The target was a transposase of the IS116/IS110/IS902 group, shown as a sequence that may cover only one domain, and the binder was a 115-residue nanobody. Every structure and outcome here was computed, and none was measured.

Target sequence: MSRELDKYSSDEEVRLLMTIPGVGLYSALMIKAGIGDVSRFPDAGHLCSYAGLVPSERSSGGGVRRGSITREGSRWLRWIMVEVAHVHRRYDTHFTRAYHRIAGRREERVATVALARRLLRCCYAMLRDKKPFMNRAQAQ

Starting nanobody: EVQLVESGGGLVQTGDSLRLSCAASGSTSNIQLSAWFRQAPGKQRELVARVEKNGDTYYADFAKVRFTISRDTAKQTVYLQMSSLRPEDTAVYYCAVVQKYTFYWGQGTQVTVSS

Backbone model:
């Protein structure tokens, strides 16, 4: 009985990720493969650092090493999250509205990376809590 | 558990065509998608094309004009038709399928395109 529930956890996780607008079966599989067991990351920030999806570093002593952490992250996971961001921005969500604010002030590439990072943080929370995507546009 | 065997690789010249085949055997039920990936020396493995259970296809940008993925469900075989081959297409090509939300991989077939 509990083994059957554990068996479904990976299937369940992929199906949860597929609730994100712009994430189909392939993208969900690649995201899940890139993340592995979400519990190996103590928080969403560590997952984003692993994927190389971090904001500009402003640490007091280690800007060079902090900046290069992105190159040590999982290039696979970074790549798929950027692809998802390109698709997701076609949907009206609070992530997409934040994307447009940044794209209006900064390069589109910067806005895309920021969207990818926020979507990955969303993936972390969804997998941790076993909850589907919640479009907060309705909450506004 | 599904087992995959690629064939059709080889040495060809720039401009040639080549068809890769991927035969699936063993437990082949519930395959959710099939894909071709490639890996050039010193580079990461990258998607070339995929076909989902419903028939939908996707191609990487470098492939969308020159390559065609197709599936023969009766033979449990997936094909990659490659046309107008270039030296940068030189790589090991891997067949993959997703079954029960898990990737399964073939051993790879070498494609070498000389100028």
């Amino acid at each position: 009985m509990s083994r059957e529930l554990d068996k479904y956890s990976s299937d369940e996780e992929v199906r949860l990720l597929m609730t994100i607008p712009g994430v189909g079966l392939y993208s969900a599989l690649m995201i899940k493969a890139g993340i592995g067991d979400v519990s190996r990351f103590p928080d969403a920030g560590h997952l984003c650092s692993y994927a190389g999806l971090v904001p500009s570093e402003r640490s007091s002593g280690g800007g060079v090493r902090r900046g290069s952490i992105t190159r040590e992250g999982s290039r696979w996971l970074r790549w798929i999250m950027v692809e998802v961001a390109h698709v997701h921005r076609r949907y009206d969500t609070h992530f997409t509205r934040a994307y447009h604010r940044i794209a209006g002030r900064r390069e589109e590439r910067v806005a895309t990376v920021a969207l990818a990072r926020r979507l990955l943080r969303c993936c972390y929370a969804m997998l941790r809590d076993k909850k589907p995507f919640m479009n907060r546009a309705q909450a506004q | 558990e599904v087992q995959l065997v690629e064939s059709g690789g080889g040495l060809v010249q720039t401009g040639d065509s080549l068809r890769l085949s991927c035969a699936a055997s063993g437990s082949t039920s519930n395959i959710q998608l099939s894909a071709w990936f490639r890996q050039a020396p010193g580079k990461q493995r990258e998607l070339v094309a995929r076909v989902e259970k419903n028939g939908d296809t996707y191609y990487a940008d470098f492939a969308k004009v020159r390559f065609t993925i197709s599936r023969d469900t009766a033979k449990q075989t997936v094909y990659l038709q490659m046309s107008s081959l270039r030296p940068e297409d030189t790589a090991v090509y891997y067949c993959a399928v997703v079954q029960k939300y898990t990737f399964y991989w073939g051993q790879g077939t070498q494609v070498t395109v000389s100028s």

The site lay on target helices and comprised a largely hydrophobic patch (V14, L25, Y26, L29, M30, A33), polar residues (S10, D11, K32) and two tryptophans (W76, W79). Residues were numbered sequentially along each chain, not by an antibody scheme.

In the starting nanobody, L33 of CDR1 lay against target L25 and Y26, and both R50 of CDR2 and framework L47 met Y26. Framework F37 touched target W76. From CDR3, V98 reached target L29, Y101 covered D11, V14, L25 and L29, and F103 rested on Y26 and M30. This design was the first reference, and each mutant was built from and compared with the reference of the time.

The first mutant combined K53S in CDR2 with K100G and F103L in CDR3, and was far inferior by the score. Neither lysine had held a steady target contact, whereas F103 had rested on target Y26 and M30. The mutant had no reliable placement on the target, so there were no new contacts to explain the loss.

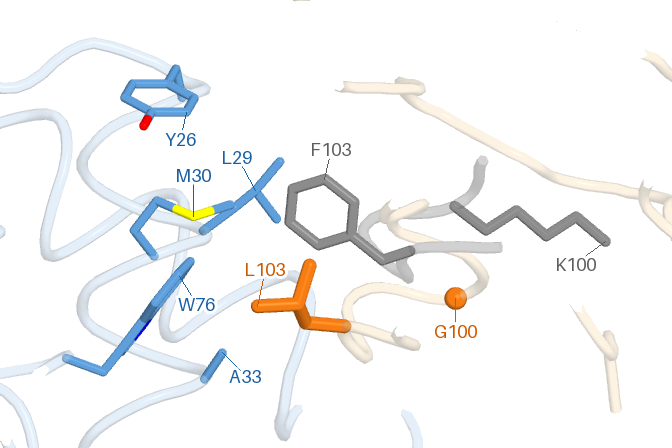
Binder edits F103L and K100G near target Y26, M30 and W76, with old side chains gray, new ones orange and target residues blue. Only one of the repeated predictions is pictured each time, with dashes for its possible hydrogen bonds; a bond that most other predictions lack is treated as absent in the text.

Y101R with F103L was predicted to be severely damaging, and no dependable complex emerged. Arginine might in principle pair with target D11, but the tyrosine ring had also covered target V14, L25 and L29. A flexible, charged side chain was plausibly a poor substitute there, although the two edits were not separated.

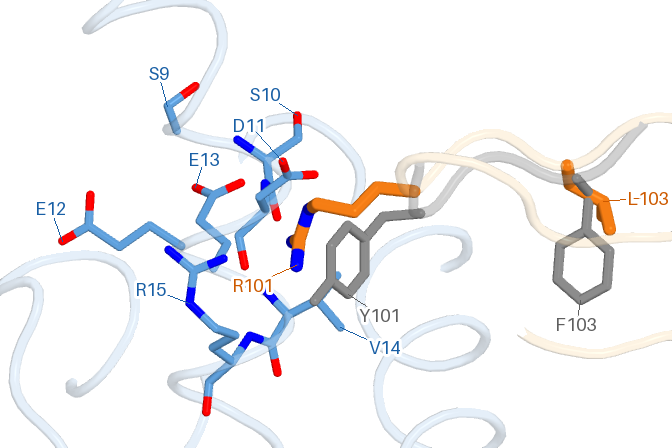
Y101R and F103L laid onto the reference pose, with target S10, D11 and V14 among the residues drawn.

K53S with F103L was superior by the score and became the reference. S53, like the lysine, had no steady contact. The pose shifted: L103 kept target M30 but met W76 in place of Y26, and binder Y101 gained a hydrogen bond to target D11. The smaller leucine may have let CDR3 settle differently, though the credit belonged to the pair. This mutant differed from the first only in retaining K100, which pinned that earlier loss on K100G, perhaps because glycine loosened the loop.

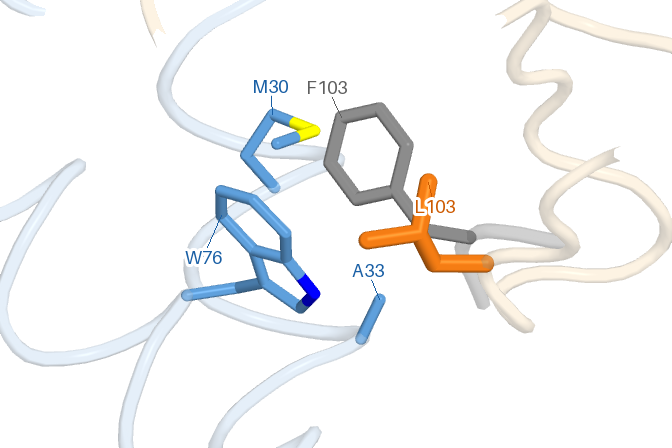
F103L beside target M30, A33 and W76, with the old binder laid onto the new pose.

R50W in CDR2 and T102I in CDR3 together proved far inferior by the score. R50 had lain against target Y26, while T102 only grazed target A33, and the mutant could not be placed with confidence. Arginine can stack on an aromatic ring while keeping its charge exposed to water, and a rigid indole may not have fitted the same space.

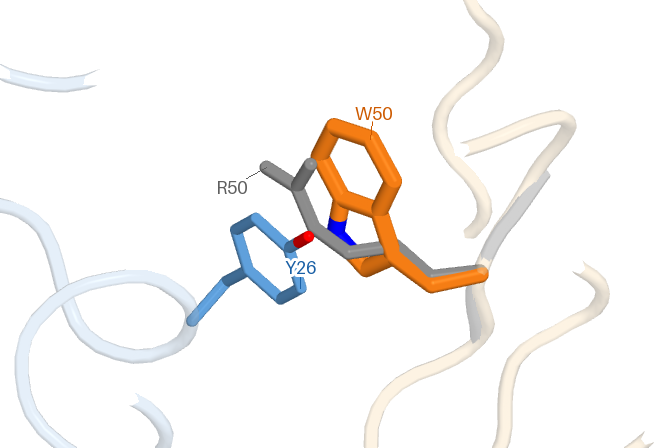
R50W laid onto the reference pose beside target Y26.

Q32F in CDR1, joined by R50W and E52F in CDR2, was predicted to be highly damaging. The original side chains had touched target L29, Y26 and L25, respectively. Although these were hydrophobic partners, the three aromatic replacements yielded no credible pose, possibly because they crowded the helix.

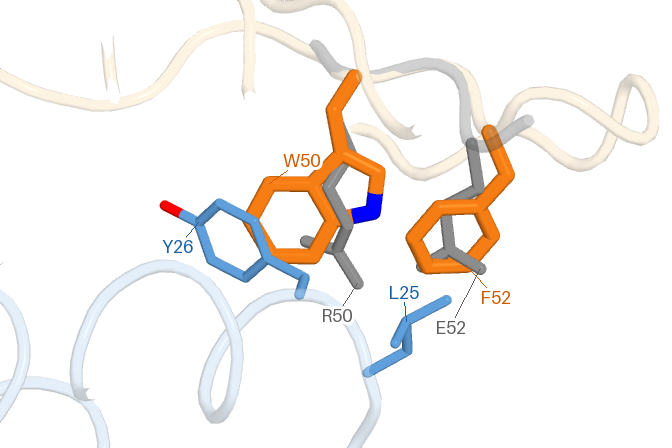
R50W and E52F laid onto the reference pose beside target L25 and Y26.

The next mutant carried N54S, V98L and the reversion L103F, and was much inferior by the score. N54 in CDR2 had no steady partner, V98 brushed target M30, and L103 sat on target M30 and W76. Its pose was uncertain. Enlarging two CDR3 side chains near the same methionine may have overfilled that space.

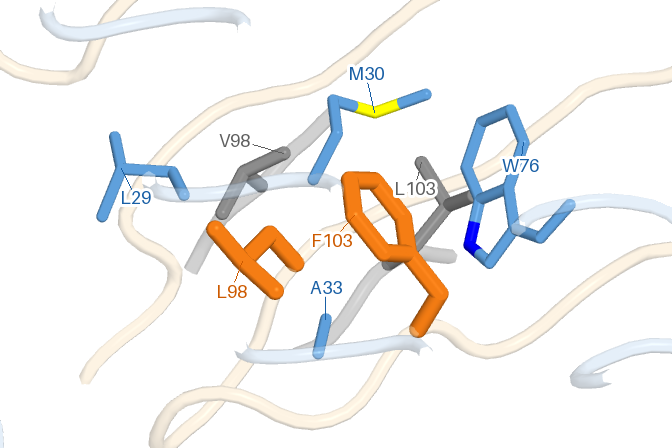
L103F and V98L near target L29, M30, A33 and W76.

For L33W, R50L and K100F, the prediction was again severe damage. Binder L33 and R50 had both pressed on target Y26, while K100 had no lasting contact. With no trustworthy pose, the cause stayed open, but growing one neighbour of Y26 while shortening the other could have spoiled the fit around its ring.

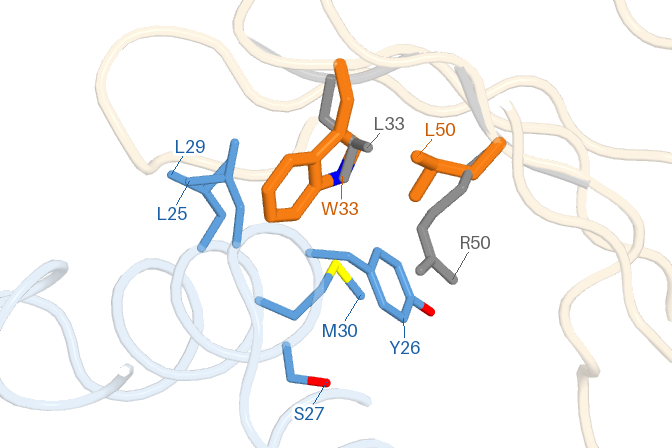
L33W and R50L laid onto the reference pose near target L25, Y26, L29 and M30.

Combining L33I, K100N and Y101R gave a mutant far inferior by the score, with no settled binding mode. Binder L33 had touched target Y26. Y101 by then spanned target S10, D11, V14, L29 and K32 and hydrogen-bonded to D11. Arginine would have removed the ring and put a positive charge near target K32, a possible liability alongside the other two edits.

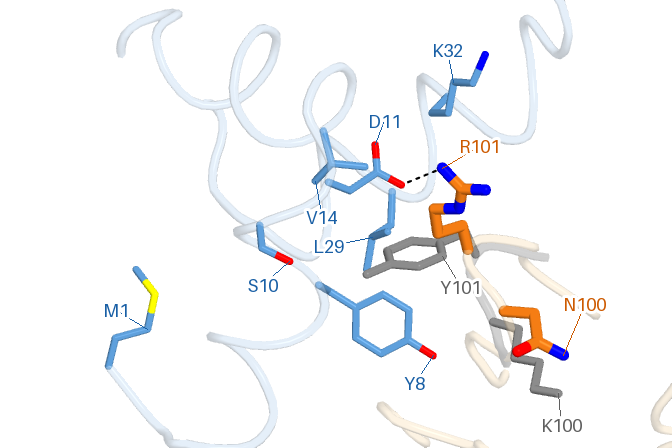
Y101R and K100N near target S10, D11, V14, L29 and K32.

T102D with L103F was predicted to be strongly damaging, and the placement became unreliable. Aspartate brought a charge to a position that had skimmed the nonpolar target A33, while phenylalanine replaced the leucine on target M30 and W76. Phenylalanine had been compatible with the starting pose, so it could not simply be assumed responsible.

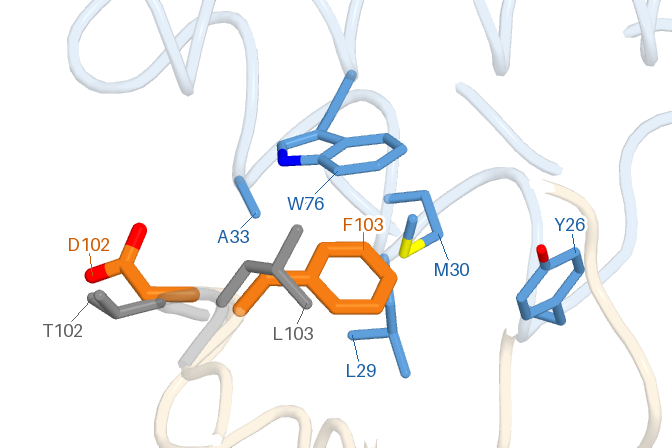
L103F and T102D laid onto the reference pose near target M30, A33 and W76.

The pair Q32S and Y101P came out far inferior by the score and lacked a convincing pose. Serine shortened a CDR1 side chain that had reached target L29. Proline could supply neither the tyrosine's broad surface nor its hydrogen bond to target D11, and may also have distorted the CDR3 backbone.

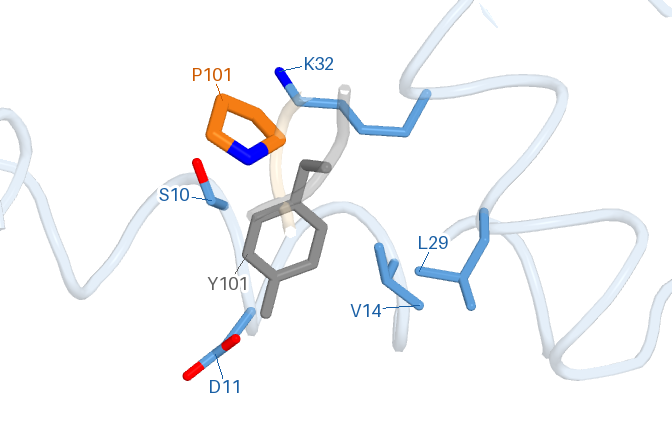
Y101P laid onto the reference pose beside target S10, D11, V14, L29 and K32.

N54S with T102K was predicted to be advantageous, and both edits were carried into the new reference. S54 made no steady contact, and K102 skimmed target A33 just as threonine had, so these contacts did not explain the gain. The result did suggest that N54S had not been the main problem when paired with V98L and L103F.

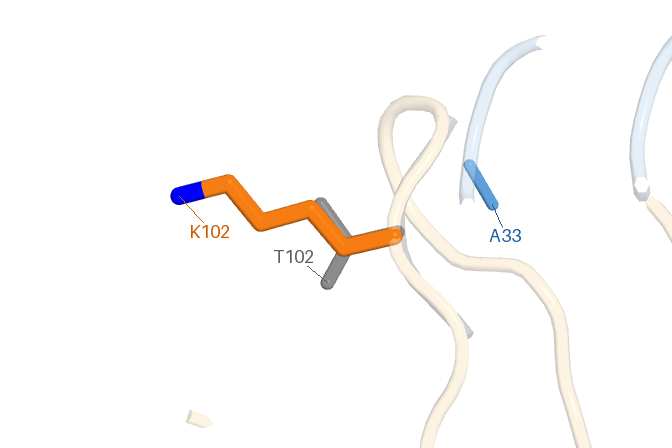
T102K beside target A33.

Y101H with L103N was markedly inferior by the score, leaving no dependable pose. In this reference, Y101 made hydrogen bonds to target D11 that included its backbone, and the shorter histidine might not have reached as far. Asparagine, though close to leucine in size, offered a polar amide to the hydrophobic target M30 and W76.

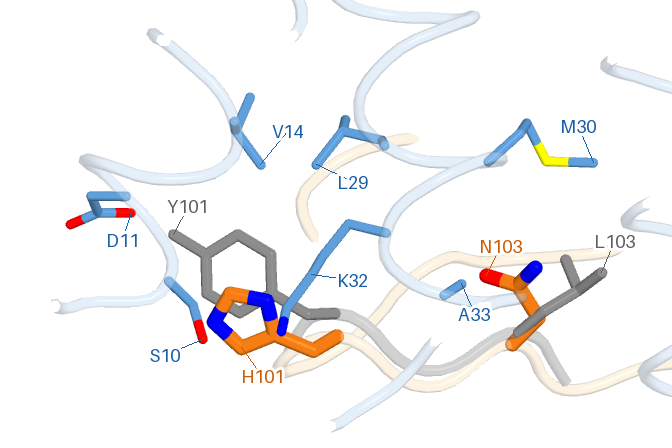
Y101H and L103N laid onto the reference pose near target D11, V14, L29 and M30.

Severe damage was also predicted for Q32Y with S54D. Binder Q32 had lain on target L29, and S54 had no steady partner. The mutant's position could not be resolved, so the contacts did not distinguish between added bulk in CDR1 and added negative charge in CDR2.

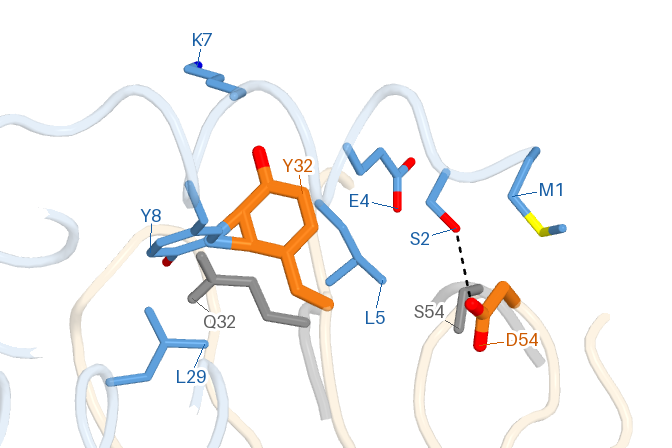
Q32Y and S54D with target L5, K7, Y8 and L29 among the residues drawn.

A mutant bearing Y101S and K102Q was far inferior by the score and found no reliable seat. Serine retained a hydroxyl but lost the ring that had covered target V14 and L29 and extended toward D11. That seemed a likelier cause than the change at 102, which had only slight contact with target A33.

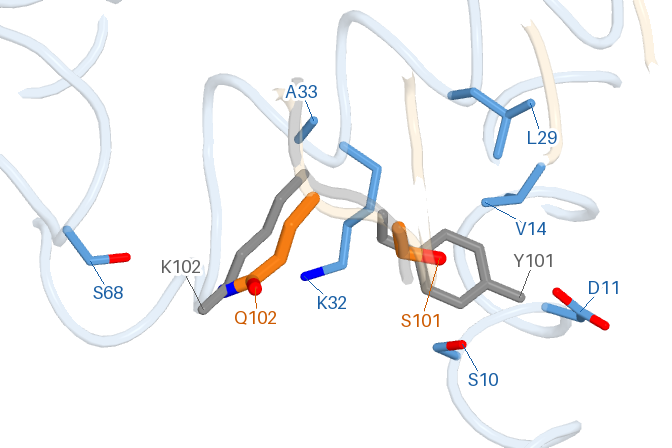
Y101S and K102Q near target D11, V14, L29, K32 and A33.

E52R, V98S and Y101V together were predicted to be heavily damaging. The nanobody took a different pose. R52 formed a salt bridge with target D43, where E52 had touched L25. S98 hydrogen-bonded to target H46, where V98 had met L29, and V101 lay on target S49 instead of the tyrosine's broad patch. These new polar contacts apparently did not make up for the original packing.

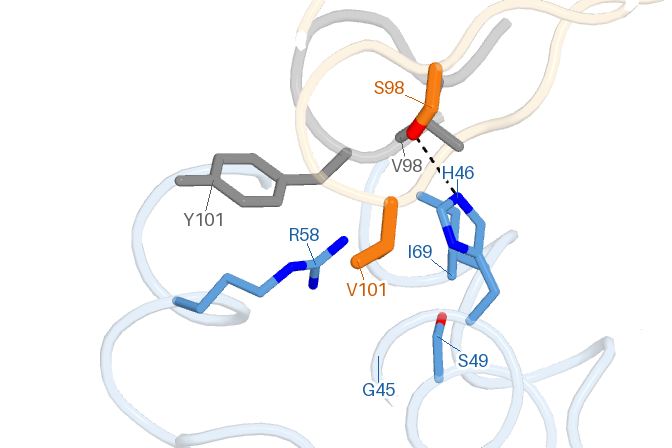
Y101V and V98S near target H46 and S49, with the old binder laid onto the new pose.

E52Y with Y101F was likewise far inferior by the score, with no well-defined complex. Phenylalanine preserved the ring at 101 but lacked the hydroxyl, a likely hydrogen-bond donor to target D11. This hinted that the ring alone was insufficient, but the bulky tyrosine introduced near target L25 could equally have been at fault.

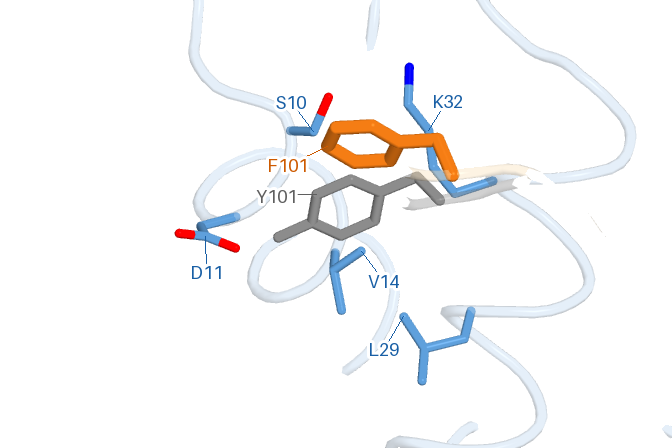
Y101F laid onto the reference pose beside target S10, D11, V14, L29 and K32.

Pairing K102M with L103W was predicted to be very damaging and gave no secure placement. Methionine removed the charge from the residue grazing target A33. Tryptophan was much larger than the leucine lodged against target M30 and W76, and may have exceeded the room available.

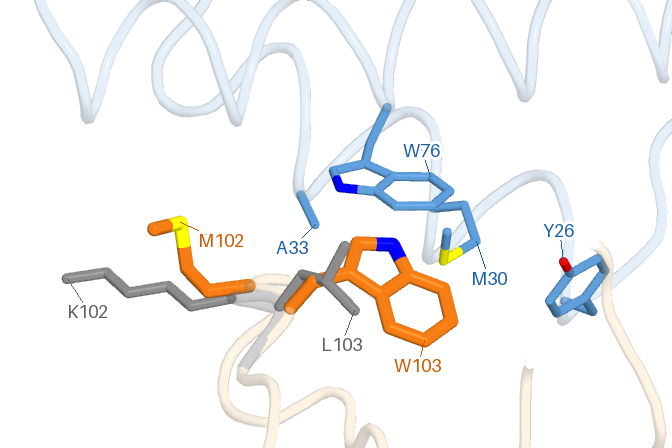
L103W and K102M laid onto the reference pose near target Y26, M30, A33 and W76.

S29F and N30R in CDR1, together with E52L in CDR2, were superior by the score and were kept. Neither CDR1 position had a steady contact before or after. L52 touched both target L25 and Y26, where glutamate had touched only L25. Elsewhere, binder L33 gained target M30, while binder R45 lost a backbone hydrogen bond to target W79. Replacing a carboxylate with a compact hydrophobic group was a plausible source of the gain, but E52L was not tested alone.

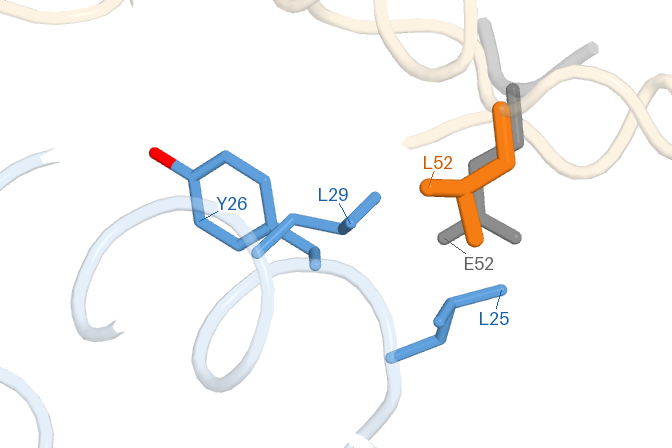
E52L beside target L25, Y26 and L29.

That mutant was the best overall, far superior to the start by the score and with a confidently predicted interface. It carried S29F, N30R, E52L, K53S, N54S, T102K and F103L.

Final nanobody: EVQLVESGGGLVQTGDSLRLSCAASGSTFRIQLSAWFRQAPGKQRELVARVLSSGDTYYADFAKVRFTISRDTAKQTVYLQMSSLRPEDTAVYYCAVVQKYKLYWGQGTQVTVSS

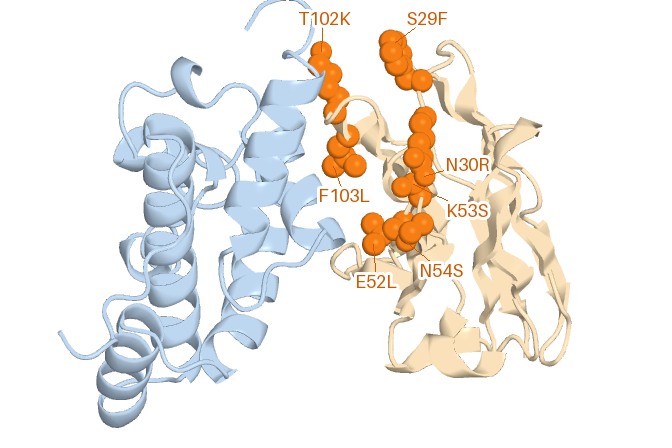
The whole final complex, with the target pale blue, the binder pale orange and side chains that differ from the start as orange spheres.

Taken together, the predictions favored tyrosine at binder position 101, with its ring spread over target S10, D11, V14, L29 and K32 and a hydrogen bond to D11. Every mutant that replaced it fared far worse, though each carried other edits. They also favored medium-sized aliphatic side chains on the hydrophobic patch: binder L103 on target M30 and W76, L33 on target Y26 and M30, and L52 on target L25 and Y26. Binder R50 on target Y26 and Q32 on target L29 completed this face. The unedited framework covered the target's tryptophans, with F37 on both, R45 and W105 on W76, and L47 on W79.

The predictions disfavored glycine at binder position 100, even though the lysine there had no steady contact. With less certainty, since the edits came in groups, they argued against new aromatic bulk at 32, 33, 50 and 52, against replacing V98, and against larger or polar residues in place of L103. Peripheral positions 29, 30, 53, 54 and 102 accepted some changes, but the modelled interface was easily lost when its central side chains were altered.